Target: DcrB-related protein from Rahnella.

Target sequence: MNLYRTDECTFPMPDGNNWLDCSLNIFRNTHDNSSLIVSRGLIPQERDFEEELDYQWSLLLNSVELLHTEPRQHRVLPMSPALHALETDCSFRRGAHIHHQRQLAIYRADPREMLIFTHTALQPFTDEQNLYWQKLCQSLCLTQS

Starting minibinder: DIESEIEDNMLIITVKAKSDDLSAILFIAFMFVLDMSDDDGPFAVSNFNVYIFVSKDDDGDGEYLIIISGSDFSKDDLEDIAERFEELFKEFLQ

Predicted starting complex, target first:
């Protein structure tokens, strides 16, 4: 029996042979309302890693007013240097807020999985937030399946 | 087809769709980012979790089990979240 563990409880996963865990990890900074969301899932067979990122980006642009974006950049993850990792930095308006966002997307070839770290703030990122992002990228270590 | 159920402090959403498209899951994650900036919205609560389980049935259709829980959510909060997610899921999973 596979157990899923949280800070609040433990529960048995649905039949583990047939179910994939694509849960979100959501971390919210209550002082400045910045956030980090970790998301994951399998890439559809009709698209490769970059095509999937392009598709997701197109969905975002339909929902917000894009203000600025940086070209997508390769990131080297020192603890896992063979992994394909891409960063996209942008800012956009939604309602009364300008969102400053950076997204680190990591491809895992077996089973063709994408893991994404999305860091968002309602002001330009501070030096402390930039330091955190650097430490995340430098220390990130993916578990073996 | 989308069904939702509220039990205590949990909203349980079941979706059956033709595909298990990753992009819909990631778009939903992004919408949480946007909705968390709304001080008057249900996600102003500081402690909540989103669990997502994806499977294929015997016919090859995608099945999604989405659990949203938070000890500070009221029933009204969970109902508002359910309405929001039904709208989002209809756009992306249907």
């Amino acid at each position: 029996m596979n157990l899923y563990r949280t800070d609040e409880c433990t529960f048995p996963m649905p039949d583990g042979n047939n179910w994939l865990d694509c849960s979100l990890n959501i971390f919210r900074n209550t002082h400045d309302n910045s956030s980090l969301i970790v998301s994951r899932g399998l890439i559809p067979q009709e698209r490769d890693f970059e095509e999937e990122l392009d598709y997701q980006w197109s969905l975002l642009l339909n929902s917000v007013e894009l203000l600025h974006t940086e070209p997508r950049q390769h990131r080297v993850l020192p603890m896992s240097p063979a992994l394909h990792a891409l960063e996209t930095d942008c800012s956009f308006r939604r309602g009364a807020h300008i969102h400053h966002q950076r997204q680190l997307a990591i491809y895992r070839a077996d089973p063709r999985e994408m893991l994404i770290f999305t860091h968002t703030a309602l002001q330009p990122f501070t030096d402390e937030q930039n330091l955190y992002w650097q430490k995340l990228c430098q220390s990130l270590c993916l578990t073996q399946s | 087809d989308i069904e939702s159920e509220i039990e205590d402090n949990m909203l349980i959403i079941t979706v059956k769709a033709k595909s298990d498209d990753l992009s819909a899951i990631l778009f939903i994650a992004f919408m949480f980012v946007l909705d968390m900036s709304d001080d008057d919205g249900p996600f102003a609560v500081s402690n909540f979790n989103v669990y997502i389980f994806v499977s294929k049935d015997d016919d090859g259709d995608g099945e999604y089990l989405i659990i949203i829980s938070g000890s500070d959510f009221s029933k009204d909060d969970l109902e508002d979240i359910a309405e929001r997610f039904e709208e989002l899921f209809k756009e992306f999973l249907q």

Every structure and outcome here is a computed prediction, not an experimental measurement.

## Trial 1

Q: Should lysine in place of the binder's Ile25, with methionine in place of Phe30, be avoided?

A: Yes, predicted binding drops far below that of the starting design, which remains the reference. On the binder's first helix, Ile25 meets target Cys22, and Phe30 rests against target Leu60, Val64 and Phe92. The variant cannot be placed reliably. Disrupted hydrophobic packing is plausible, but neither swap is isolated.

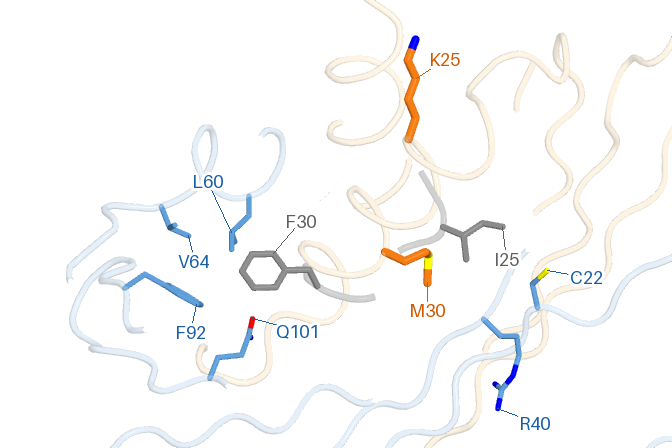
Lys25 and Met30 (orange) overlaid on the reference pose, with the old side chains gray and target residues, including Cys22, Leu60 and Phe92, blue. Each close-up shows one of several predicted models, with close polar atoms joined by dashes; the description keeps to bonds found in a majority of the models.

## Trial 2

Q: I need a binder at least as good as the reference. Does tyrosine in place of Phe53 clear that bar?

A: No, it is predicted to fall far short. Phe53, on the binder's third strand, nestles among target Tyr4, Phe11, Met13, Trp19 and Asp21. With tyrosine, no convincing complex emerges, suggesting that this largely hydrophobic pocket accommodates an extra hydroxyl poorly.

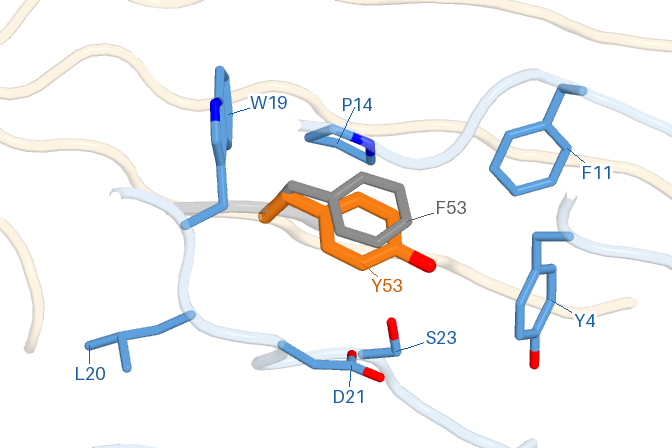
Tyrosine in place of Phe53, among target Tyr4, Phe11 and Trp19.

## Trial 3

Q: Would glutamate in place of Ile25 be a step backward for this binder?

A: Yes, modelled binding worsens greatly. Isoleucine lies against target Cys22, whereas the glutamate variant has no dependable pose. Burying a charge there is probably costly, which would also fit the earlier lysine result.

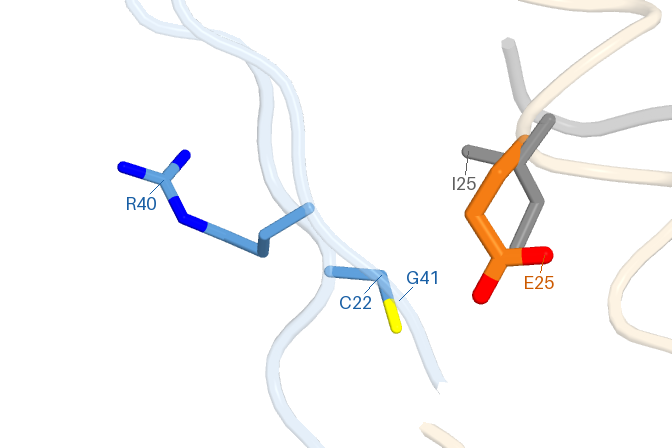
Glutamate in place of Ile25, overlaid on the reference pose near target Cys22, Arg40 and Gly41.

## Trial 4

Q: Does valine in place of the binder's Asn49, with phenylalanine in place of Val54, reduce binding?

A: Yes, it sharply reduces predicted binding. On the third strand, Asn49 only grazes target Glu8, while Val54 pairs its backbone with target Leu20 and touches target Cys22. The variant's placement is uncertain. A bulky ring might disturb strand pairing, though either swap could be responsible.

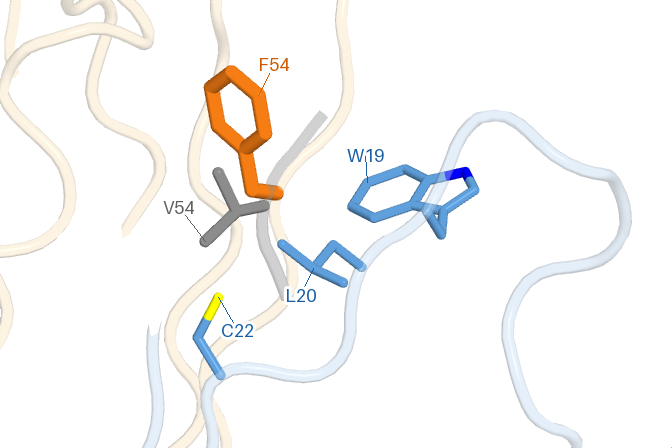
Phenylalanine in place of Val54, beside target Trp19, Leu20 and Cys22.

## Trial 5

Q: Does glutamate in place of Phe53 make this a better binder?

A: No, it is predicted to make a much worse one. The ring that fills the pocket around target Tyr4, Phe11 and Trp19 is gone, and no trustworthy pose remains. Taken with tyrosine, this suggests a preference for a fully nonpolar side chain.

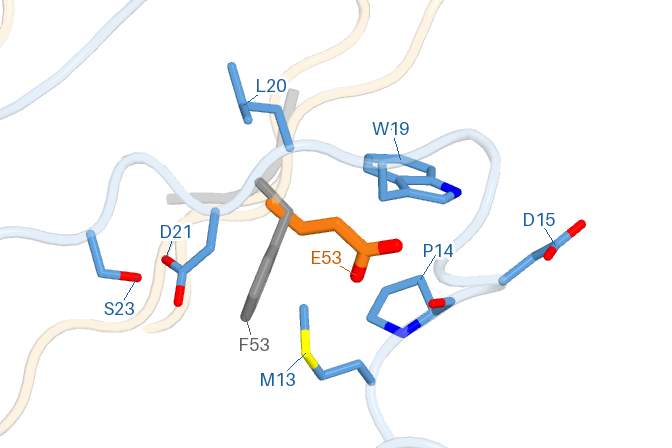
Glutamate in place of Phe53, overlaid on the reference pose near target Met13, Trp19 and Asp21.

## Trial 6

Q: How does lysine in place of the binder's Ser55 affect predicted binding?

A: Positively, and by a wide margin. This third-strand serine touches target Trp19, while lysine also reaches target Asn18. Its long chain and positive charge may suit the aromatic ring. Elsewhere, binder Asp38 gains hydrogen bonds to the backbone of target Ala96 and His97, although binder Asp20 approaches the like-charged target Glu46. This variant becomes the reference.

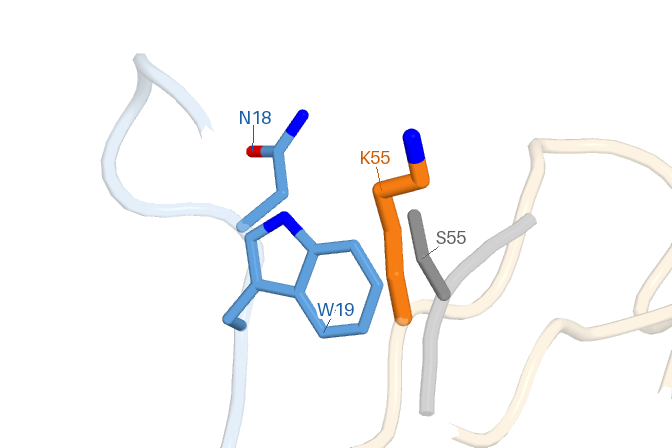
Lysine in place of Ser55, beside target Asn18 and Trp19.

## Trial 7

Q: Should arginine in place of the binder's Leu26, with alanine in place of Tyr51, be avoided?

A: No, the pair boosts predicted binding. In the reference's first helix, Leu26 touches target Cys22, Gly41 and Leu42. Arginine hydrogen-bonds to target Ser39 and Gln56 and lies along target Arg40, Gly41 and Ile116, apparently suiting a partly polar site. On the strand, Ala51 keeps tyrosine's contact with target Tyr4 but gives up target Thr6 and Ser23. Credit cannot be divided, and both swaps enter the reference.

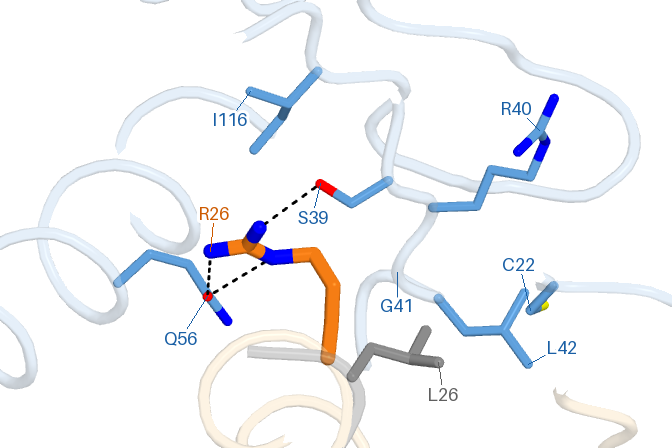
Arginine in place of Leu26, among target Ser39, Gly41, Gln56 and Ile116.

## Trial 8

Q: The binder must at least match the reference. Does leucine in place of Asp35, with methionine in place of Phe48, clear that bar?

A: No, computed binding falls far short. First-helix Asp35 forms a salt bridge with target Arg94, whereas leucine finds no lasting partner. Loop position 48 touches target Ile26 with either side chain. The binder also shifts, and its Arg26 loses the hydrogen bond to target Ser39. The missing salt bridge may matter, but it is not tested alone.

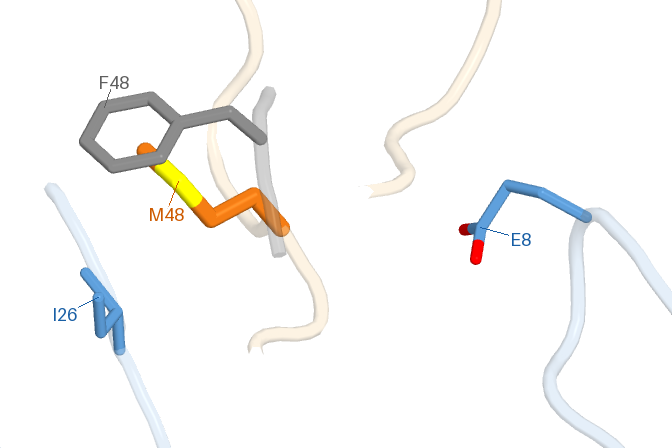
Methionine in place of Phe48, near target Glu8 and Ile26.

## Trial 9

Q: Would leucine in place of Phe27, with alanine in place of Leu34, be a step backward for this binder?

A: Yes, binding is expected to worsen. Both sit on the first helix. Leu27 preserves contact with target Leu59 and Leu60. Leu34 leans on target Phe92 and His99, but alanine merely brushes the histidine. That lost packing is a plausible cause, though the swaps come together.

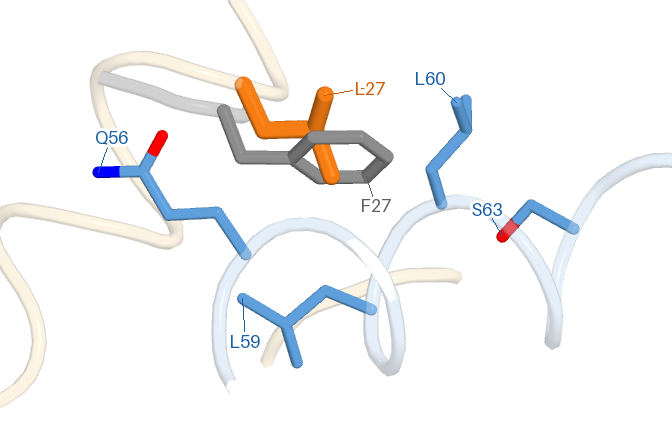
Leucine in place of Phe27, near target Leu59 and Leu60.

## Trial 10

Q: Does glutamine in place of the binder's Ser37 reduce binding?

A: No, predicted binding roughly holds. At the end of the first helix, serine has no consistent partner in the reference, while glutamine hydrogen-bonds to target Ser35. Lost packing elsewhere, on target Leu24, His99 and Ile116, may offset that bond. The reference keeps serine.

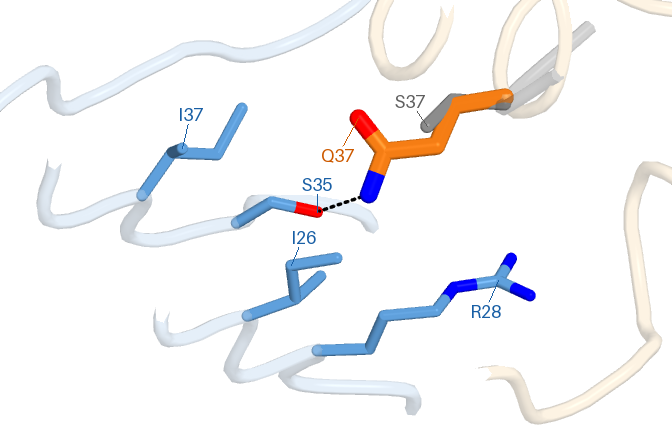
Glutamine in place of binder Ser37, near target Arg28, Ser35 and Ile37.

## Trial 11

Q: Does glutamate in place of Lys55 make this a better binder?

A: No, a far worse one in the prediction. Glutamate retains contact with target Asn18 and Trp19 and even hydrogen-bonds to them, while helix packing on target Leu24, Ser39 and His99 disappears. The local contacts do not explain the drop. Comparing serine, lysine and glutamate suggests that positive charge is preferred here.

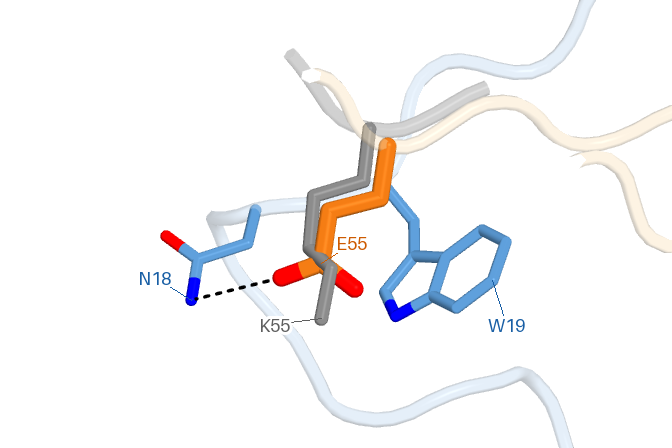
Glutamate in place of Lys55, beside target Asn18 and Trp19.

## Trial 12

Q: What is the predicted effect on binding of glutamine in place of the binder's Leu22, with leucine in place of Phe27?

A: Positive. Neither residue at first-helix position 22 steadily touches the target, and Leu27 meets target Leu59 and Leu60 as phenylalanine does. Nearby, binder Ser19 gains a hydrogen bond to target Glu46, binder Asp20 a salt bridge to target Arg47, and binder Ser23 packing against target Tyr55. The helix may settle more favorably. Leu27 also appears in the setback of trial 9, so its companion swap seems to matter. Both swaps join the reference.

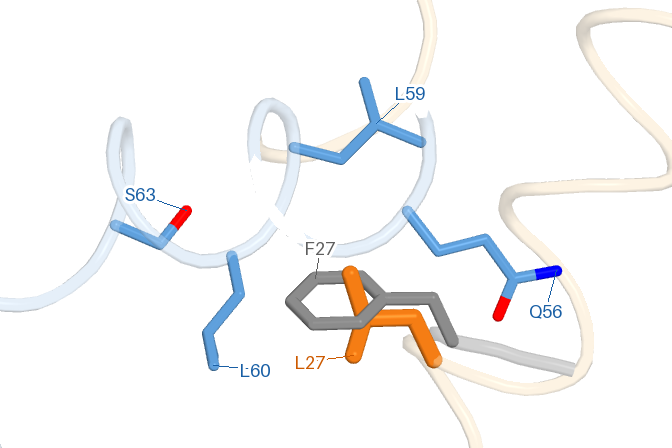
Leucine in place of Phe27, with target Gln56, Leu59, Leu60 and Ser63.

## Trial 13

Q: Should glutamine in place of the binder's Arg26, with phenylalanine in place of Leu34, be avoided?

A: Yes, modelled binding drops. Glutamine loses arginine's hydrogen bonds to target Ser39 and Gln56 and only skims the surface. Phe34 keeps leucine's partners and adds target Gln101 and Thr120. Arginine's loss may outweigh that packing, or the larger ring may itself fit poorly.

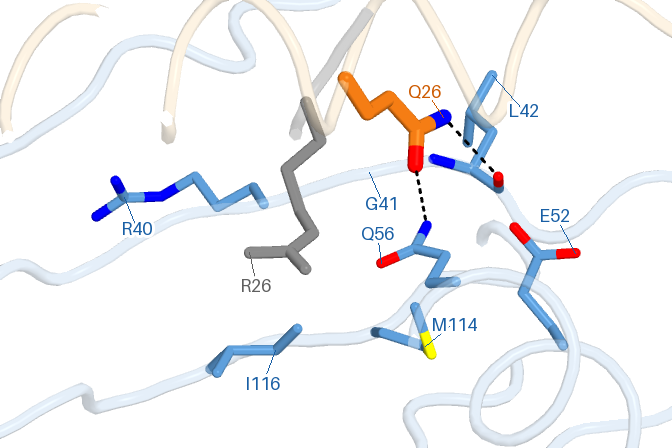
Glutamine in place of Arg26, near target Gly41, Gln56 and Ile116.

## Trial 14

Q: I need a binder no worse than the reference. Does glutamine in place of Arg26, with phenylalanine in place of Met31, qualify?

A: No, it is predicted to fall short. Gln26 hydrogen-bonds to target Gln56 but loses target Ser39, Arg40 and Ile116. Further along the helix, Phe31 keeps methionine's contact with target Arg94 and adds target Leu60 and Val64. Both Gln26 variants fare worse, which points toward arginine's value without isolating it.

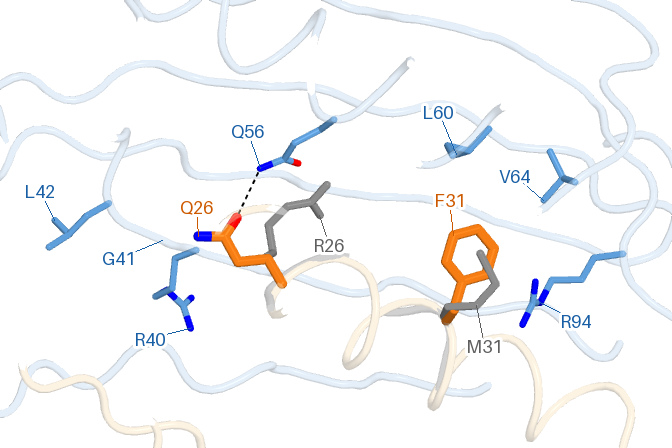
Glutamine in place of Arg26 and phenylalanine in place of Met31, with target Gln56, Leu60, Val64 and Arg94.

## Trial 15

Q: Would glutamate in place of Asp38, with lysine in place of Ala44, be a step backward for this binder?

A: Yes, predicted binding worsens greatly. Both are loop positions. Glu38 still touches target His97 but loses aspartate's hydrogen bond to it. Ala44's backbone hydrogen-bonds to target Arg28, whereas lysine makes no persistent contact. Extra length at 38, charge repulsion at 44, or both could be responsible.

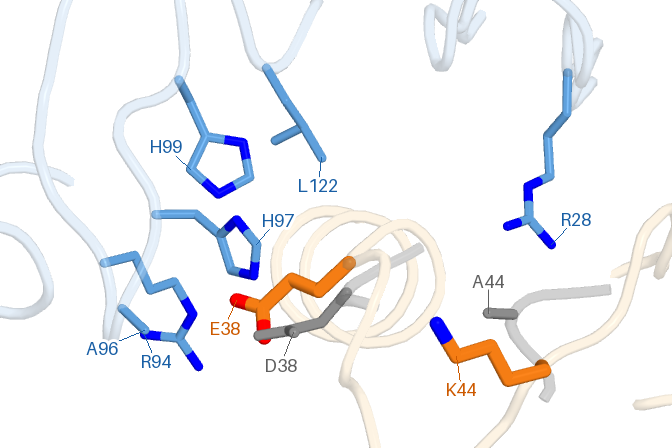
Glutamate in place of Asp38 and lysine in place of Ala44, with target Arg28 and His97.

## Trial 16

Q: Does proline in place of the binder's Ser46, with glutamine in place of Val54, reduce binding?

A: Yes, it reduces computed binding. Loop residue 46 loses its backbone hydrogen bond to target Arg28, though binder Val45 picks one up. Gln54 retains backbone pairing with target Leu20 but loses valine's packing against it. A stiffened loop or poorer strand packing could explain the decline.

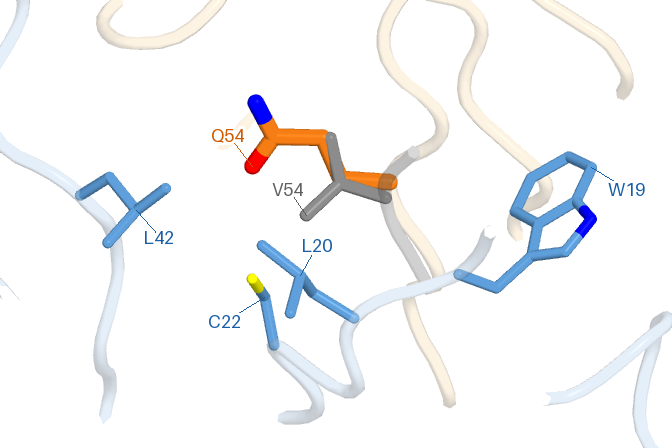
Glutamine in place of Val54, near target Trp19, Leu20 and Cys22.

## The resulting design

The best design is the reference from trial 12, predicted to bind far better than the start. It carries Gln22, Arg26, Leu27, Ala51 and Lys55.

Final sequence: DIESEIEDNMLIITVKAKSDDQSAIRLIAFMFVLDMSDDDGPFAVSNFNVAIFVKKDDDGDGEYLIIISGSDFSKDDLEDIAERFEELFKEFLQ

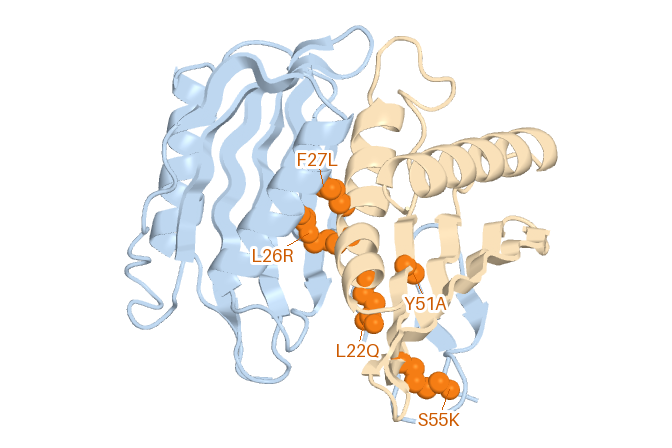
The final complex, with the target pale blue, the binder pale orange and side chains that differ from the start as orange spheres.

## What the target favors

Along the binder's third strand, the predictions favor backbone pairing with the target stretch from Leu20 to Leu24, phenylalanine at 53 in the aromatic pocket, and lysine at 55 beside target Trp19. On the first helix, they favor nonpolar isoleucine at 25. These side-chain preferences rest on single swaps, which argue against glutamate at any of the three positions and against tyrosine at 53.

Paired swaps give more tentative guidance. The favored binder has a long hydrogen-bonding arginine at 26, leucine at 27 and 34 for hydrophobic packing, and compact valine at 54. It keeps aspartates at 35 and 38, facing target Arg94 and His97, and a loop whose backbone engages target Arg28. The predictions discourage lysine at binder position 44 and proline at 46, and they do not reliably reward extra aromatic bulk or hydrogen bonds when established contacts are lost.